Side-chain swaps in an antibody against a GCN5 family acetyltransferase

The target, a GCN5 family acetyltransferase from Paenibacillaceae: MEEKFAFPELETERLYIRVLQESDSTAVFRHFADEEVTRYMDIPPCKELAEASEIIRFHTEDPGCRWGIFDKATGQLAGTLGYHCWVTGEQSRAEIGYDLSSGWWGRGLMTEAISPVIRFGFGDMGLELIEATADPANERSARLLERLGFQHKEELVDGLVYYFLPKPEAGE

The starting antibody Fv: VH: EVQLQQSGVELVRAGSSVKMSCKASGYYKIYGSYNWVKQRPGQGLEWIGYNYEYLTNATYNEKFKGKTTLTVDKSSNTAYMQLRSLTSEDSAVYFCARARYRRGVFSFLYWGQGTTLTVSS VL: DIQMTQIPSSLSASLGDRVSISCRASQDIDDKLNWYQQKPDGTIKLLIYFADTLYSGVPSRFSGSGSGTDYSLTISNLEQEDIATYFCQQTYSESFTFGGGTKLEIK

Folding the sequences together gives this model.
Amino acid sequence: MEEKFAFPELETERLYIRVLQESDSTAVFRHFADEEVTRYMDIPPCKELAEASEIIRFHTEDPGCRWGIFDKATGQLAGTLGYHCWVTGEQSRAEIGYDLSSGWWGRGLMTEAISPVIRFGFGDMGLELIEATADPANERSARLLERLGFQHKEELVDGLVYYFLPKPEAGE
Amino acid sequence: EVQLQQSGVELVRAGSSVKMSCKASGYYKIYGSYNWVKQRPGQGLEWIGYNYEYLTNATYNEKFKGKTTLTVDKSSNTAYMQLRSLTSEDSAVYFCARARYRRGVFSFLYWGQGTTLTVSS
Amino acid sequence: DIQMTQIPSSLSASLGDRVSISCRASQDIDDKLNWYQQKPDGTIKLLIYFADTLYSGVPSRFSGSGSGTDYSLTISNLEQEDIATYFCQQTYSESFTFGGGTKLEIK
């Protein structure tokens, strides 16, 4: 029997980063009902609370997880962040996904949140490669990924820019 | 690349029901919808409805509500469409397609080969 | 439901020609329009999304234009492989209405 991998709570100066639970469904609904949040995501805006609950439950069944990004000062959900499509083994890799509510933009919060998640991916998850995709028109995501050291291919993958971040080499 | 393999040709009697399948394979993002589209001979395309893998309930074109039931088996990556109370008007090719939502546009990126249904009296 | 009127229903053109296919929506659809190609064997593929954005791998002789209620697909320098039926589709509302189709033949 293989033991299930546990995704921990992570903490930064301003944020708690913890796995979403059913009790978060109201905050998740407000977040994903916002068309600005979903503009460059693969899901349409949530229409009702039940859809948010199903999104939370869906992630408990997949390899990976979805963390909520919570502001320490207010306790409010600022966004979500997680890994999906995790392939374990010798060339372990996962795709990172993230979104931030528009009211929280421009404060460096996503860079703050993503950094410990990337370290967790290369560390405890044993990832050799972290992948991401972004709409060519999504300049905010492109700038963030470049700032974090992601490289990208010239060819689009299904109409999206493919980004990748190899595990840092020791002594380099 | 995602590939969608649909079940084979169906020849059925009026009044009965039929259930056809659409199996997805290859690399794809978790967040996608299975869409079903009807095309009668010499006719255009008509959207039937969709399922998201992460949602329990399907969304239907009002014209097809009561006529169809759409389901998804996430463990096998297979979508199903059941048509009931068949009549000659249901004779058509039925396509499944996987759509991606971006910037308010649902784009049907991947299409199955179609399932031909013939309803006999 | 949003209605999509596609003109012409058929057309015949010569290799190397430039053709345009019109698609009109019954209301403003905010550029939320796709174009699809259906080959004679029945296979369907996406050509253009968001009114004017060419999908990966589609030849540059295909282009989309328009806004509001009026959209068009242009095919430059027609080739034999372009024999197909072309459909527009609105995705502004979840009725996802297709145009009636335009059958293109090469004479």

The site spans a target loop from Y40 to K47, a helix bearing E51, E54 and F58, strand residues including E95 and T133, and loops carrying D135 and D158. Antibody residues are marked VH or VL, unmarked residues are the target's, and numbering is sequential along each chain.

All structures and effects on binding are computed, not measured. Each design is made from the best so far, called the reference, and compared with it.

Design 1 swaps I to P at VH position 30 and E to D at VL position 94. The isoleucine rests against F58 and H84, and the glutamate forms a salt bridge with K47. Is the prediction a gain, a loss or a wash?

Result: A gain, and both swaps enter the reference. VH P30 keeps both neighbours, while the shorter VL D94 only grazes K47. Nearby, VH E53 replaces VH K74 against F58. Proline may steady CDR-H1, but neither swap can be credited alone.

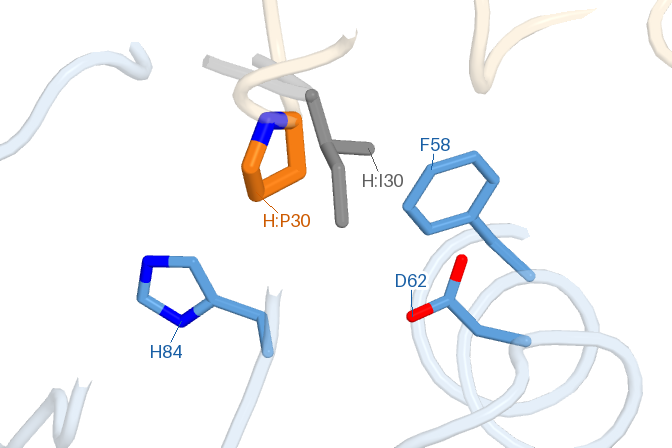
I to P at VH position 30 near F58 and H84, with the old side chain gray, the new one orange and target residues blue. In every panel, a dashed line is a polar contact in that particular model; the text follows the consensus of the predictions, so the two can differ.

Design 2 swaps Y to F at VH position 101 and R to K at VH position 103. The tyrosine lies along D42, I43 and P44, while the arginine contacts R39 and Y40 and pairs with D135. Does this improve predicted binding?

Result: No, it makes it far worse. The antibody cannot be placed reliably, so contacts cannot explain the loss.

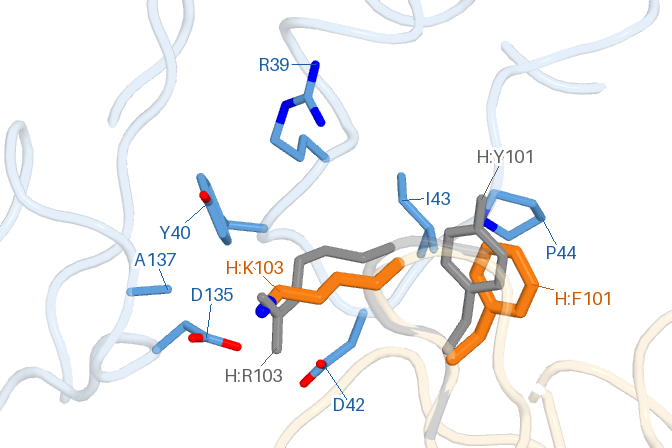
Y to F at VH position 101 and R to K at VH position 103, with R39, Y40, D42 and D135.

Design 3 swaps Y to F at both VH position 101 and VL position 55. The first tyrosine covers D42 to P44, and the second touches and hydrogen-bonds to D158. Does removing their hydroxyls improve or worsen modelled binding?

Result: It worsens it. Both rings stay in contact, but VH F101 loses D42, and the hydrogen bonds from VL position 55 to D158 and from VL S56 to G159 disappear. Lost polar contacts may matter, though this pair does not show which.

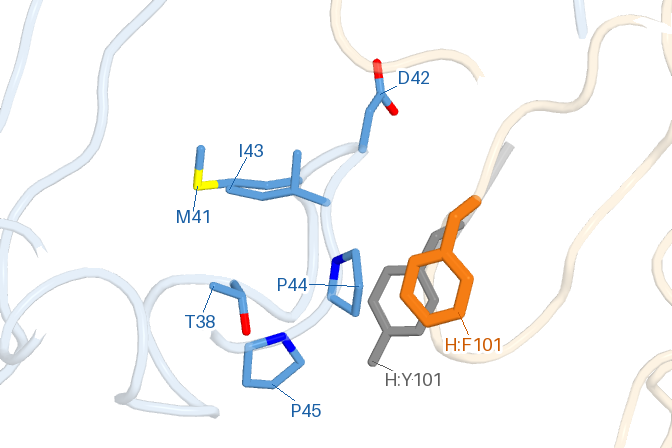
Y to F at VH position 101, beside D42, I43 and P44.

Design 4 swaps R to T at VH position 100. The arginine leans on D42 and hydrogen-bonds to the D158 backbone. Predicted gain, loss or wash?

Result: A large loss. Threonine hardly reaches D42 and drops the backbone bond, while VH R102 lets go of Y40. It is probably too short to span the two target loops.

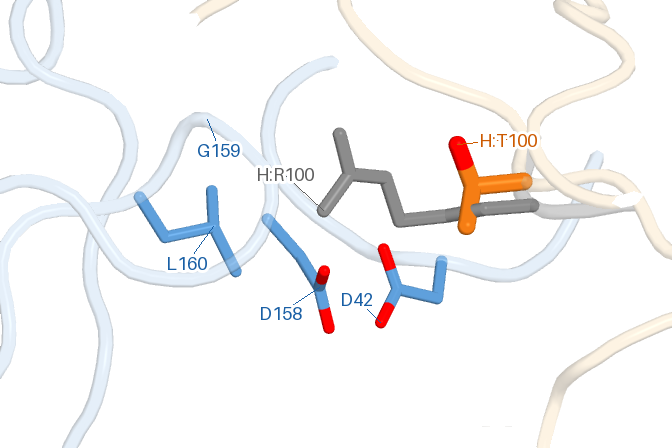
R to T at VH position 100, with D42, D158 and L160.

Design 5 swaps L to E at VH position 55 and Y to D at VH position 110. The leucine sits against E51 and E54, and the tyrosine hydrogen-bonds to D158. Is binding expected to improve?

Result: No, it is predicted to be far worse. No dependable structure emerges, but repulsion is plausible, since each swap puts an acid beside target acids.

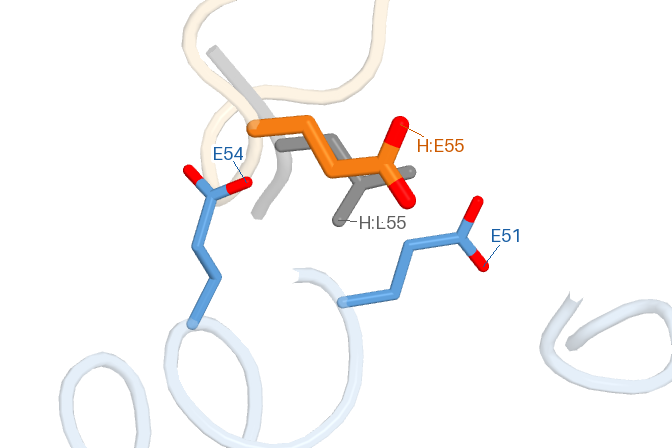
L to E at VH position 55, laid onto the reference's pose beside E51 and E54.

Design 6 swaps Y to W at VH position 54 and D to Y at VL position 94. The tyrosine nestles among I43, I55 and F58, and the aspartate brushes K47. Do the larger side chains help or hurt predicted binding?

Result: They hurt it greatly. Tryptophan may crowd the hydrophobic patch, but the complex is too uncertain to blame either swap.

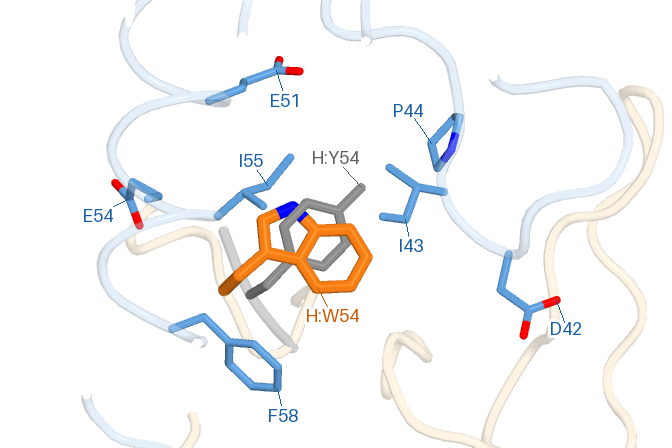
Y to W at VH position 54, among I43, I55 and F58.

Design 7 swaps E to T at VH position 53 and R to Q at VH position 102. The glutamate touches F58. The arginine contacts Y40 and L160, bonds to the Y40 backbone and pairs with D42. Computed gain, loss or wash?

Result: A gain, and both swaps are carried forward. VH T53 only skims F58, and VH Q102 trades the arginine's contacts for a hydrogen bond to D135. That bond may help, as may removing an acid near an acidic helix, but their effects are not separated.

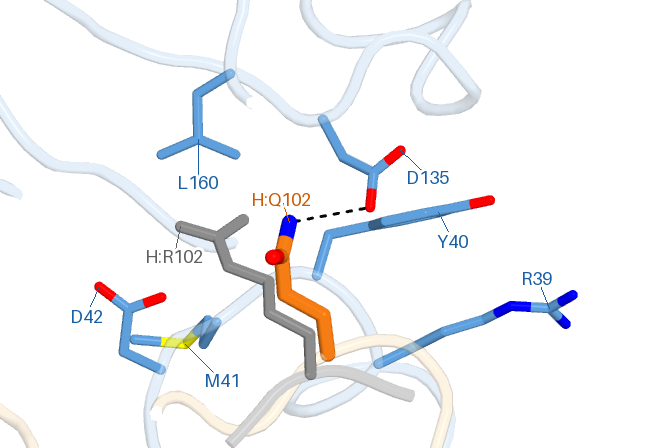
R to Q at VH position 102, with Y40, D42 and D135.

Design 8 swaps R to M at VH position 100. Here the arginine touches D42 and L160 and bonds to the D158 backbone. Does methionine improve modelled binding?

Result: No, it makes it worse. Methionine finds no lasting contact, and new contacts by VH Y52 and VH L109 do not compensate. Length alone seems insufficient without arginine's charged, hydrogen-bonding tip.

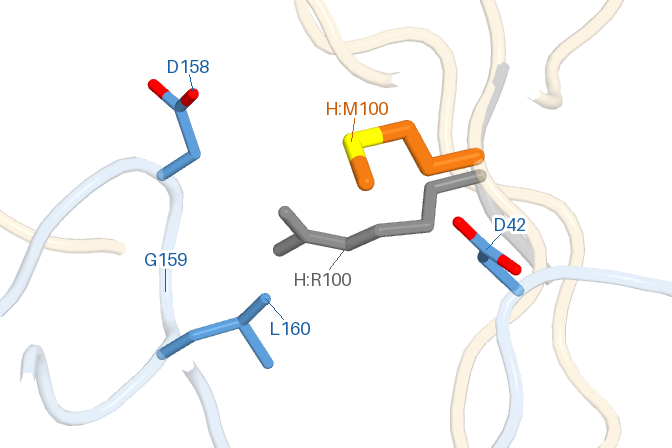
R to M at VH position 100, with D42, D158 and L160.

Design 9 swaps K to R at VH position 29. The lysine forms a salt bridge with E95 and a hydrogen bond with T133. Is predicted binding better or worse?

Result: Neither; it looks neutral, so the reference stays. Arginine keeps T133 and touches L160, but pairs with D42 instead of E95, perhaps an even trade.

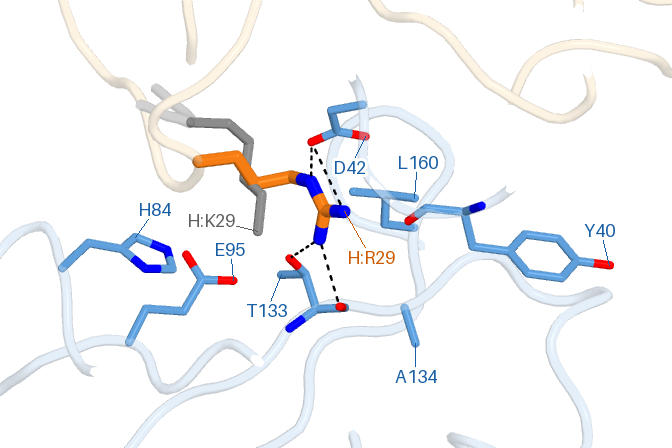
K to R at VH position 29, with D42, E95 and T133.

Design 10 swaps Y to H at VH position 101, where the tyrosine now lies over I43, P44 and P45. Does the prediction show a gain, a loss or a wash?

Result: A wash, and the swap is not kept. Histidine lies along D42 to P44 and hydrogen-bonds to the M41 and I43 backbones, which may offset its smaller ring.

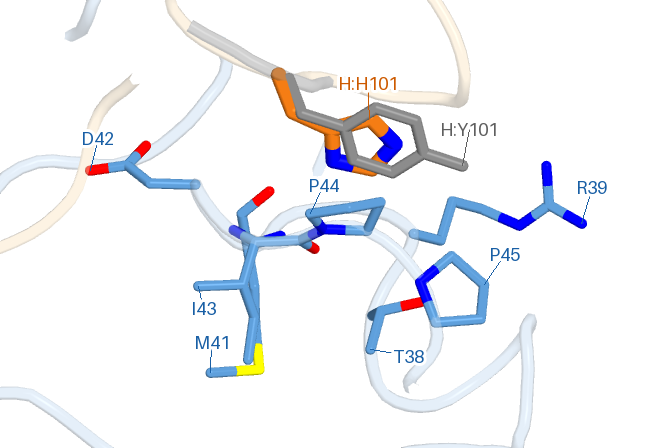
Y to H at VH position 101, along M41 to P45.

Design 11 swaps K to R at VH position 29 and D to Q at VL position 94. The lysine holds E95 and T133, and in this reference the aspartate pairs with K47. Does the combination improve computed binding?

Result: No, it is roughly neutral, and neither swap is kept. VH R29 bridges both D42 and E95 and bonds to T133, while VL Q94 scarcely meets K47. The effects may cancel, or both may be small.

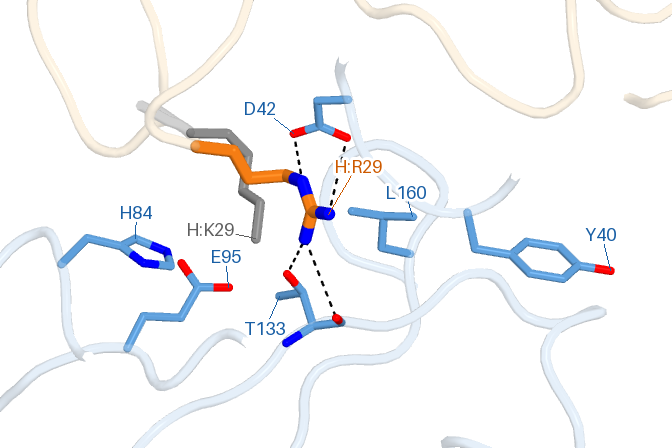
K to R at VH position 29, with D42, E95, T133 and L160.

Design 12 swaps L to Q at VH position 55 and Y to P at VL position 55. The leucine contacts E51 and E54, and the tyrosine rests on D158. Should this strengthen or weaken predicted binding?

Result: It weakens it. VH Q55 keeps only E54, VL P55 makes no stable contact, and VH P30 loses F58. Reduced packing is a likely cost, though either swap could be responsible.

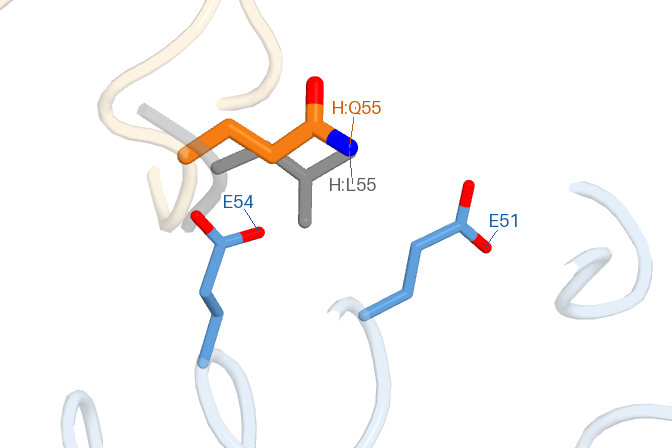
L to Q at VH position 55, beside E51 and E54.

Design 13 swaps Y to R at VH position 52, where the tyrosine sits against P44. Modelled gain, loss or wash?

Result: A gain, and this becomes the reference. Arginine gives up P44 for a salt bridge with E51, and VL S56 adds a bond to the D158 backbone. A positive charge probably suits this acidic helix face.

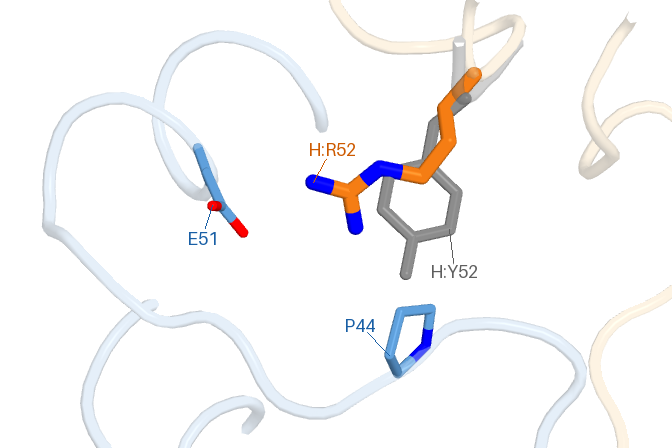
Y to R at VH position 52, with P44 and E51.

Design 14 swaps Y to F at VL position 55 alone. The tyrosine touches and hydrogen-bonds to D158. Does this improve predicted binding?

Result: No, it is about the same, and tyrosine stays. The ring still meets D158, so the hydroxyl seems dispensable. This points to VH F101 as the trouble in design 3, although the reference has since changed.

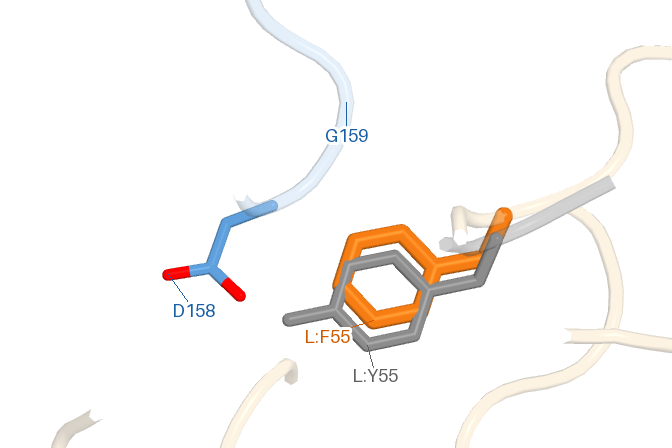
Y to F at VL position 55, beside D158 and G159.

The best overall is design 13, predicted to bind far better than the start through a confidently modelled interface. It carries VH P30, VH R52, VH T53, VH Q102 and VL D94.

Its sequence: VH: EVQLQQSGVELVRAGSSVKMSCKASGYYKPYGSYNWVKQRPGQGLEWIGYNRTYLTNATYNEKFKGKTTLTVDKSSNTAYMQLRSLTSEDSAVYFCARARYQRGVFSFLYWGQGTTLTVSS VL: DIQMTQIPSSLSASLGDRVSISCRASQDIDDKLNWYQQKPDGTIKLLIYFADTLYSGVPSRFSGSGSGTDYSLTISNLEQEDIATYFCQQTYSDSFTFGGGTKLEIK

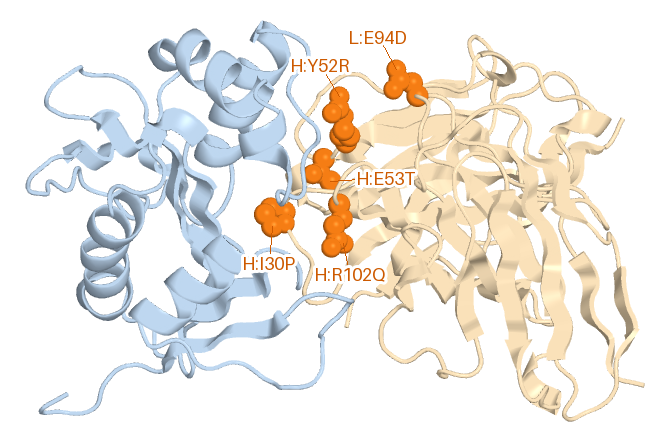
The final complex, with the target pale blue, the antibody pale orange and side chains that differ from the start as orange spheres.

The predictions favor meeting this target's acids with positive charges and hydrogen-bond donors: lysine or arginine at VH 29 near E95, VH R52 at E51, VH R100 at the D158 backbone, and VH Q102 and VH R103 at D135. They also favor packing around F58, supplied by VH P30, VH Y31 and VH Y54, with VH L55 along the helix. A polar ring, tyrosine or histidine, suits VH 101, while tyrosine or phenylalanine serves at VL 55.

They disfavor threonine or methionine at VH 100. On the weaker evidence of paired swaps, they also disfavor acids facing E51, E54 or D158, tryptophan at VH 54, phenylalanine at VH 101, and loss of the aromatic ring at VL 55.